# Side-chain recognition between a minibinder and 2-C-methyl-D-erythritol 2,4-cyclodiphosphate synthase

The surface covered by this binder consisted largely of loops, with adjoining strand residues and a short stretch of helix. It offered exposed backbone groups, nonpolar side chains such as proline and valine, and a scattering of charges. It belonged to bacterial 2-C-methyl-D-erythritol 2,4-cyclodiphosphate synthase, an enzyme of isoprenoid precursor biosynthesis.

Target sequence: MRVGIGYDVHKLEAGRKLILGGVQIPYVKGLLGHSDADVLIHAVIDGILGAAGLGDIGTHFPDSEWIYKDIDSTVLLKKTMDLIKGKFSINNIDCIVVAQEPKISPYKDAIARNLSKVLNIGIDRVNIKAKTEEGLGFTGRKEGISAYAIVSLIEKCIDS

Starting binder sequence: VTVNELEDILYALANLLYIPEYKPYYTDEVEKKFTEVFSLIGKVQKAGLEDDEDAIEEILEGVIAVFKLVKKTVKEERKKKGLHQ

The 85-residue binder met the target mainly through its first and third helices. Each trial made a mutation in the baseline, the best design up to that point. Every gain, loss or lack of change described here was a computational estimate rather than a measurement, as was every structure.

## Trial 1: p.Phe34Tyr

The mutation p.Phe34Tyr was predicted to impair binding severely. In the baseline, Phe34 on the binder's third helix rested against target Val28, whereas the variant could not be placed reliably on the target. Tyrosine adds only a hydroxyl, which suggested that the site had little tolerance for extra polarity or length.

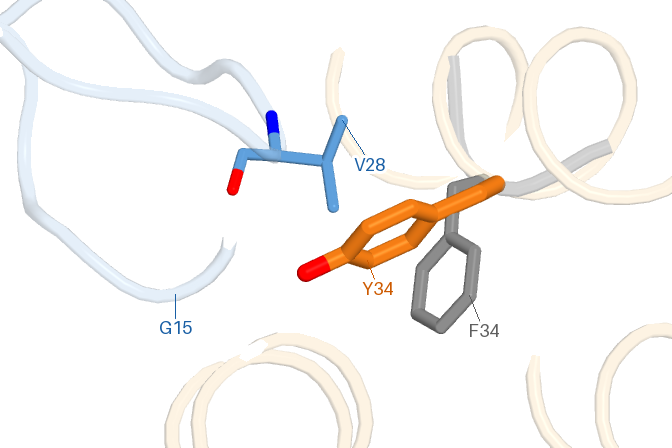
The p.Phe34Tyr variant overlaid on the baseline pose near target Gly15 and Val28, with the old side chain gray, the new one orange and target residues blue. Here and below, any dashes link polar atoms that lie close in one sampled model; the discussion ignores those that don't recur across predictions.

## Trial 2: p.Phe34Gln

With p.Phe34Gln, the design was a far poorer predicted binder. A flexible amide replaced the ring that had met target Val28, and no dependable binding arrangement emerged. Both replacements introduced a polar group, so a purely nonpolar partner probably suited the valine better. The baseline kept Phe34.

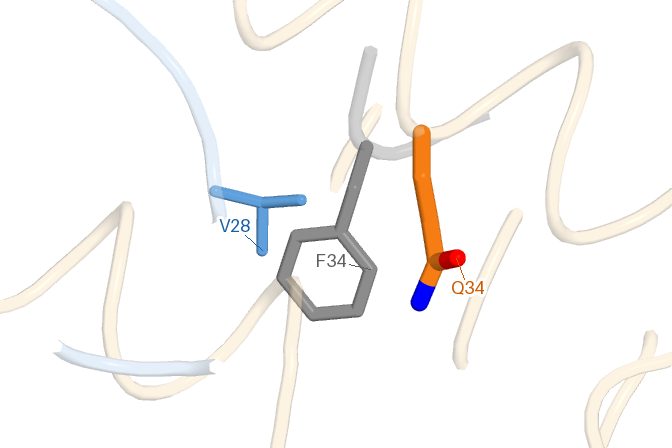
The p.Phe34Gln variant superimposed on the baseline pose beside target Val28.

## Trial 3: p.Asn15Arg

Predicted binding was improved by p.Asn15Arg. Asn15, on the binder's first helix, had lain against target Gly15 and hydrogen-bonded to its backbone, and arginine preserved both interactions. Glycine leaves its backbone accessible, and a longer hydrogen-bond donor may have reached it more comfortably, although the contacts alone did not explain the gain. This variant became the baseline.

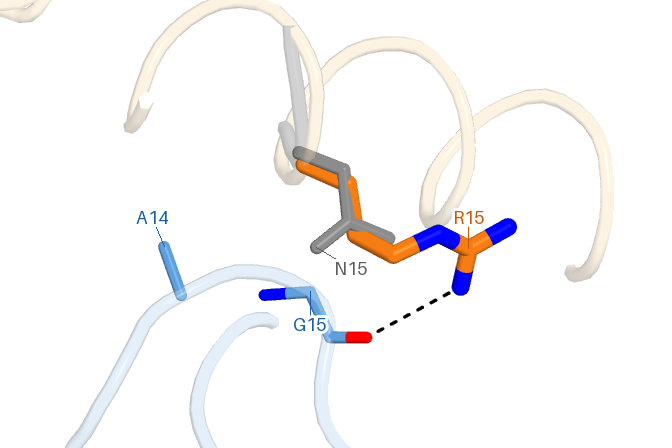
The p.Asn15Arg mutation beside target Ala14 and Gly15.

## Trial 4: p.Phe38Lys

The p.Phe38Lys variant was far inferior by the score. Phe38, on the binder's third helix, had nestled against target Pro26, Tyr27 and Val28. With lysine there, the binder's position became uncertain. The likely costs were the loss of a broad nonpolar face and the arrival of a charge where water would be partly excluded.

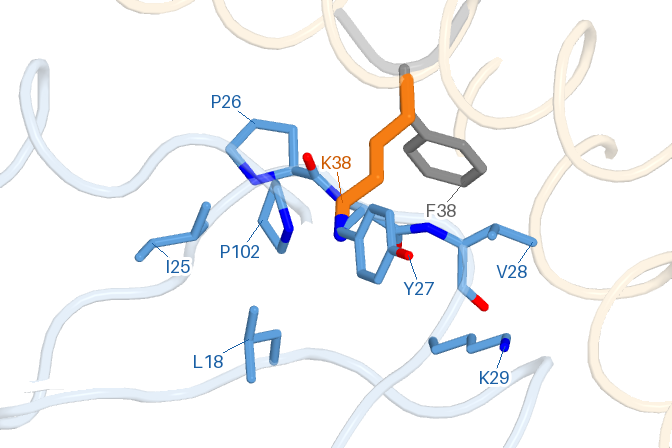
The p.Phe38Lys variant overlaid on the baseline pose, among target residues including Pro26, Tyr27 and Val28.

## Trial 5: p.Tyr26Gly

Predicted binding was sharply reduced by p.Tyr26Gly. In the baseline, Tyr26 reached from a binder loop to target Ala14, but the variant yielded no trustworthy model of the complex. Glycine removed the side chain responsible for that contact and may also have loosened the loop. Tyrosine was retained.

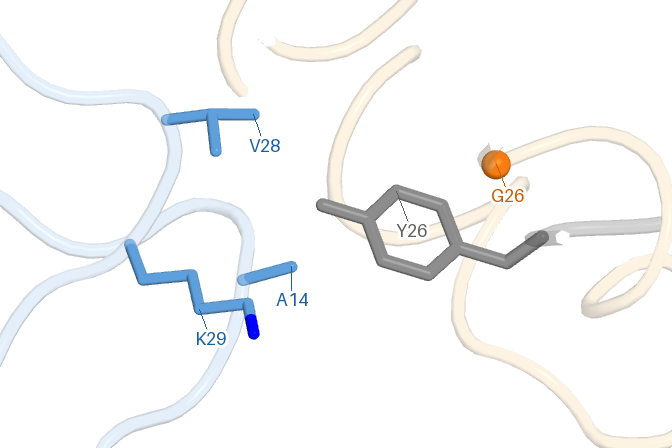
The p.Tyr26Gly mutation with target Ala14, Val28 and Lys29.

## Trial 6: p.Glu7Gln

The mutation p.Glu7Gln left predicted binding essentially unchanged. Glu7, on the binder's first helix, had hydrogen-bonded to target Gln24 in the starting model, but in this baseline it only grazed target Gln24 and Pro26. Glutamine did the same. The negative charge appeared to matter little at so light a contact, and the mutation was not carried forward.

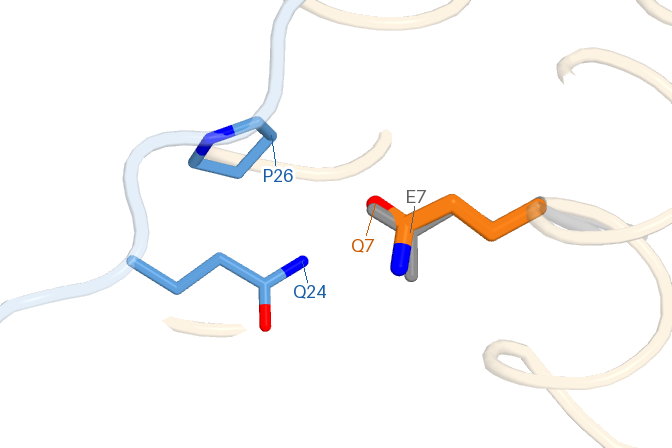
The p.Glu7Gln mutation near target Gln24 and Pro26.

## Trial 7: p.Phe38Trp

A much poorer predicted binder resulted from p.Phe38Trp. Phenylalanine had fitted against target Pro26, Tyr27 and Val28, while the tryptophan variant had no well-defined placement. Aromatic character alone was evidently insufficient, perhaps because the larger indole could not fit between the binder helix and the target loop.

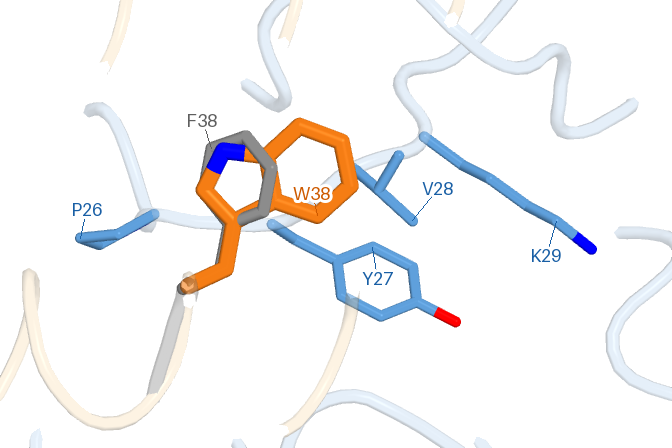
The p.Phe38Trp variant laid over the baseline pose, with target Pro26, Tyr27, Val28 and Lys29.

## Trial 8: p.Phe38Val

The mutation p.Phe38Val was predicted to impair binding greatly. No reliable arrangement replaced the one in which the ring had met target Pro26, Tyr27 and Val28. Valine is nonpolar, but it is short and its branching is less favorable in a helix. Taken with lysine and tryptophan, it pointed to a need for phenylalanine's particular size and shape, and Phe38 stayed in the baseline.

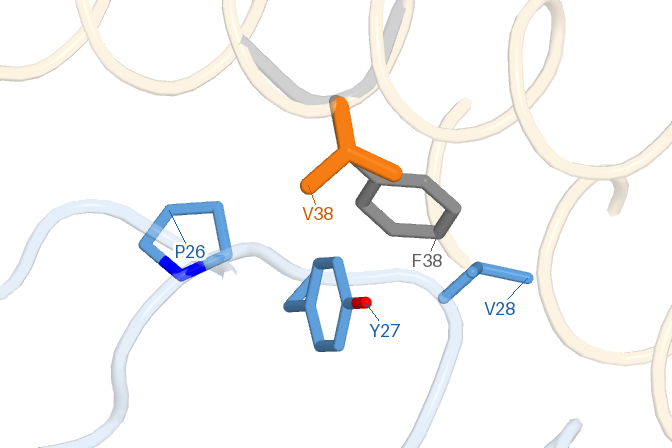
The p.Phe38Val variant superimposed on the baseline pose at target Pro26, Tyr27 and Val28.

## Trial 9: p.Lys46Leu

The p.Lys46Leu variant was superior by the score. Lys46, on the binder's third helix, had donated a hydrogen bond to the backbone of target Pro106. Leucine gave up that bond and settled against Pro106 and Tyr107 in the target helix. An exposed hydrogen bond competes with water, so covering these rings with a nonpolar side chain was plausibly worth more. Leu46 joined Arg15 in the baseline.

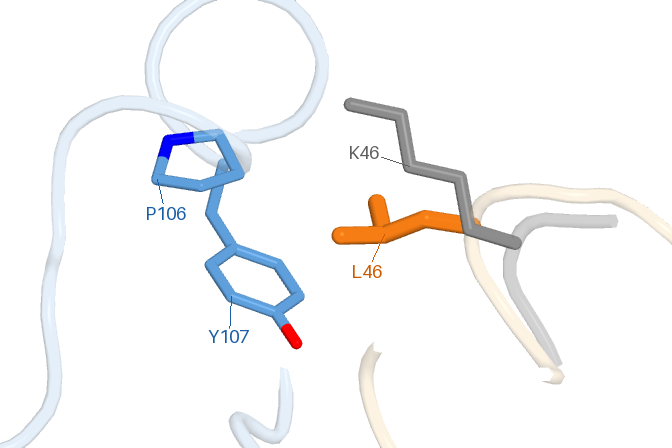
The p.Lys46Leu mutation beside target Pro106 and Tyr107.

## Trial 10: p.Tyr18Gln

With p.Tyr18Gln, the design became a better predicted binder. Tyr18, on the binder's first helix, had touched target Glu13 and Ala14, and glutamine kept only the alanine contact. The reduced contact did not itself account for the gain. A smaller, flexible polar side chain may simply have been easier to accommodate there. Gln18 was carried forward with Arg15 and Leu46.

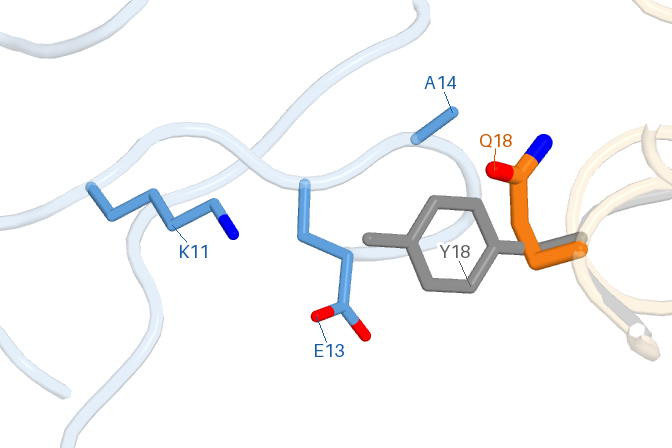
The p.Tyr18Gln mutation with target Lys11, Glu13 and Ala14.

## Trial 11: p.Tyr11His

Predicted binding was about the same after p.Tyr11His. Tyr11, on the binder's first helix, had lain along target Gly15, Arg16 and Lys17 and hydrogen-bonded to the backbone of target Tyr27. Histidine, also a ring capable of hydrogen bonding, kept these interactions and reached target Val28 as well.

Elsewhere, binder Ala14 gained contact with target Ala14, while packing was lost between binder Glu31 and target Lys29 and between binder Thr35 and target Glu101. These shifts may have offset one another. The baseline kept Tyr11.

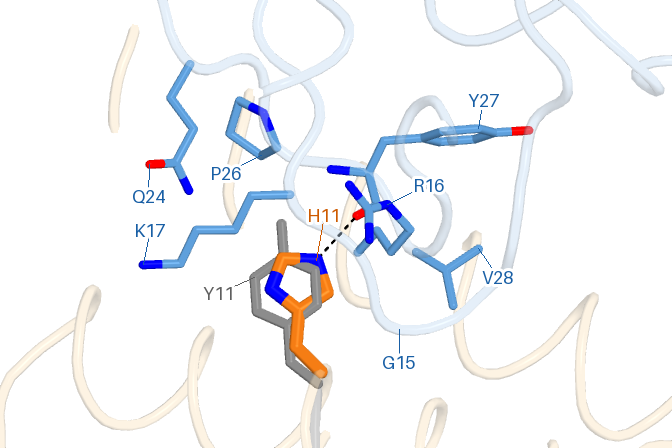
The p.Tyr11His mutation among target residues including Gly15, Arg16, Lys17, Tyr27 and Val28.

## Trial 12: p.Asp8Glu

The p.Asp8Glu variant was roughly level with the baseline by the score. Asp8, on the binder's first helix, formed a salt bridge with target Lys17, and so did glutamate. The flexible lysine could presumably meet a carboxylate at either length. Aspartate remained in place.

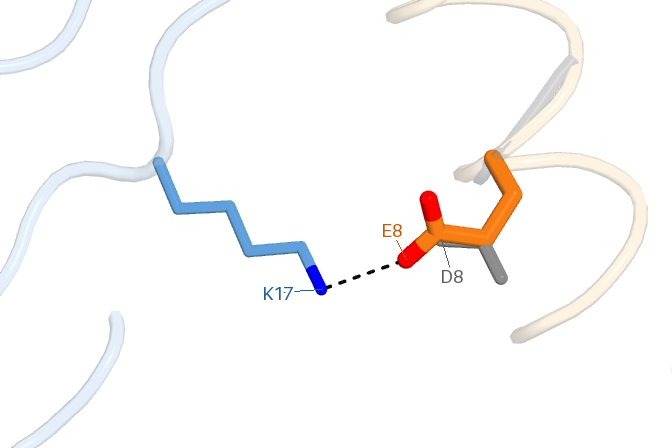
The p.Asp8Glu mutation beside target Lys17.

## Trial 13: p.Glu31Val

Predicted binding was greatly reduced by p.Glu31Val. Glu31, on the binder's third helix, had rested against target Lys29 and formed a salt bridge with it. Valine made no persistent contact with the target, and binder Thr35 also lost its contact with target Glu101. Removing the charge pair may therefore have loosened the next turn of the helix from the surface.

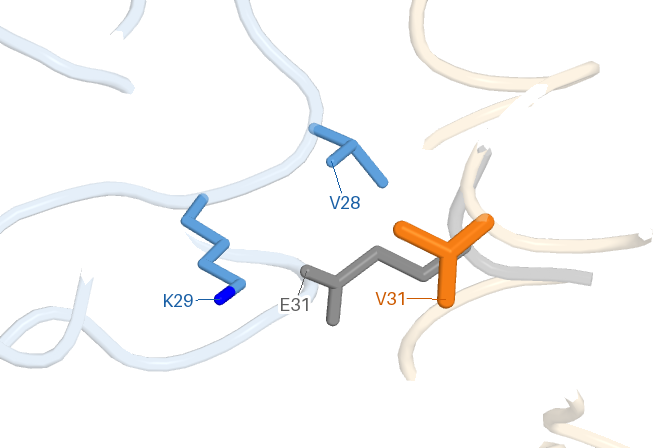
The p.Glu31Val mutation near target Val28 and Lys29.

## Trial 14: p.Glu77Gln

The mutation p.Glu77Gln made no appreciable difference to predicted binding. Position 77 lay on the binder's fourth helix, where neither glutamate nor glutamine kept up any contact with the target. The result was consistent with a conservative change away from the interface, and it was not adopted.

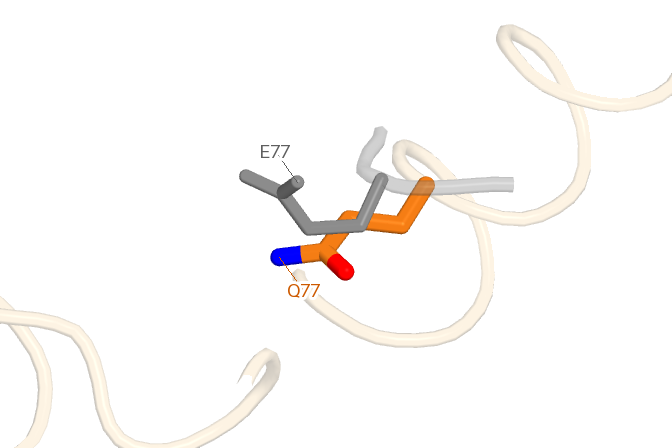
The p.Glu77Gln mutation, with no target residue near enough to be drawn.

## Trial 15: p.Glu31Ile

By the score, p.Glu31Ile was markedly inferior. It removed the carboxylate that had paired with target Lys29, and the variant's position on the target was unresolved. Isoleucine offers more nonpolar surface than valine, but this apparently could not stand in for the salt bridge.

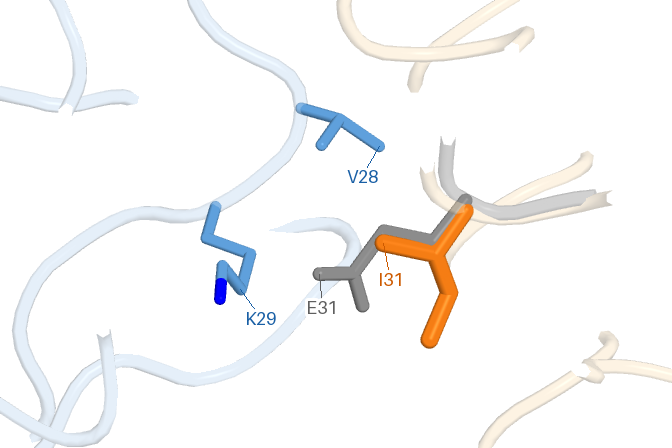
The p.Glu31Ile variant overlaid on the baseline pose near target Val28 and Lys29.

## Trial 16: p.Tyr26Arg

The p.Tyr26Arg variant was a far poorer predicted binder. The binder's loop lost the ring that had leaned on target Ala14, and the complex was too uncertain for arginine's contacts to be assigned. Since neither glycine nor a long, charged side chain could replace it, tyrosine probably contributed through its flat ring, by covering the alanine or supporting the loop.

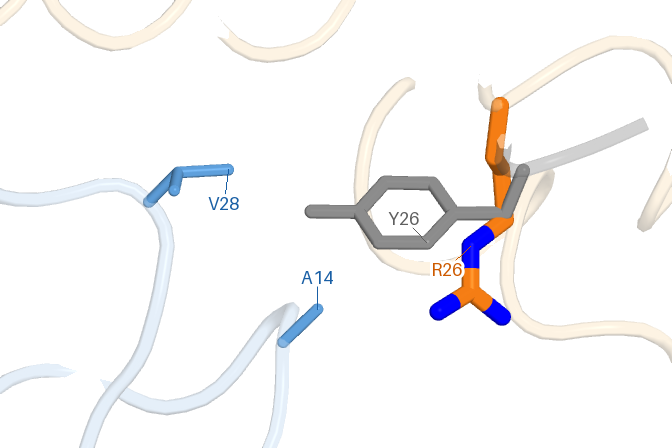
The p.Tyr26Arg mutation with target Ala14 and Val28.

## Trial 17: p.Glu31Lys

The charge reversal p.Glu31Lys was predicted to impair binding severely. It put a positive side chain where glutamate had paired with target Lys29, and no credible placement was found. Repulsion may have contributed, but the uncharged valine and isoleucine had also fared badly, making the lost salt bridge the simplest shared explanation. The baseline kept Glu31.

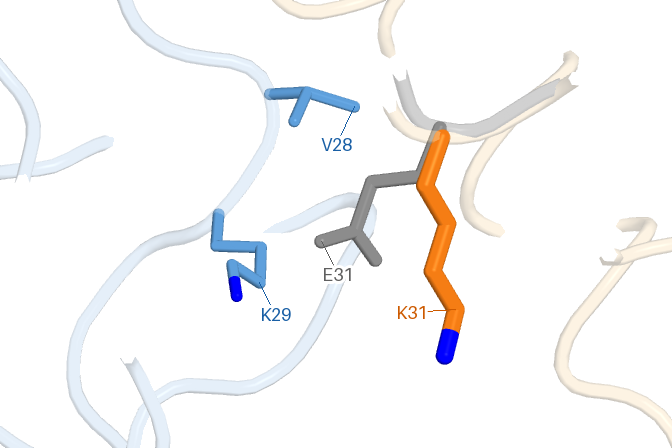
The p.Glu31Lys variant laid over the baseline pose beside target Val28 and Lys29.

## The final design: p.Asn15Arg + p.Tyr18Gln + p.Lys46Leu

The highest-ranked design of the series carried p.Asn15Arg + p.Tyr18Gln + p.Lys46Leu. It was a far better predicted binder than the starting design, and its interface was modelled with confidence.

Final binder sequence: VTVNELEDILYALARLLQIPEYKPYYTDEVEKKFTEVFSLIGKVQLAGLEDDEDAIEEILEGVIAVFKLVKKTVKEERKKKGLHQ

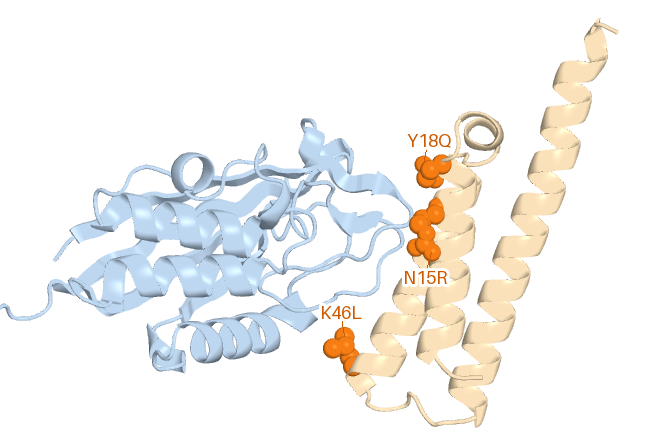
The whole final complex, with the target pale blue, the binder pale orange and the side chains changed by p.Asn15Arg + p.Tyr18Gln + p.Lys46Leu as orange spheres.

## What the predictions favored on this surface

Along the binder's third helix, the predictions favored closely fitted nonpolar side chains: Phe34 against target Val28, Phe38 against target Pro26, Tyr27 and Val28, and leucine rather than lysine at position 46 against target Pro106 and Tyr107. They also strongly favored the acidic Glu31 opposite target Lys29 and, in the binder's loop, the ring of Tyr26 against target Ala14. Binder Thr35 and Ile41 touched target Glu101 and Pro26, respectively, but were not varied.

The binder's first helix called for more polar chemistry and allowed more latitude. Arginine was preferred to asparagine at position 15, by the backbone of target Gly15, and glutamine to tyrosine at position 18. Either acid served at position 8 opposite target Lys17, tyrosine or histidine at position 11, and glutamate or glutamine at position 7.

The binder changes to avoid, according to the predictions, were added polarity at position 34, a larger, smaller or charged side chain at position 38, loss of the ring at position 26, and a nonpolar or positive residue in place of the acid at position 31.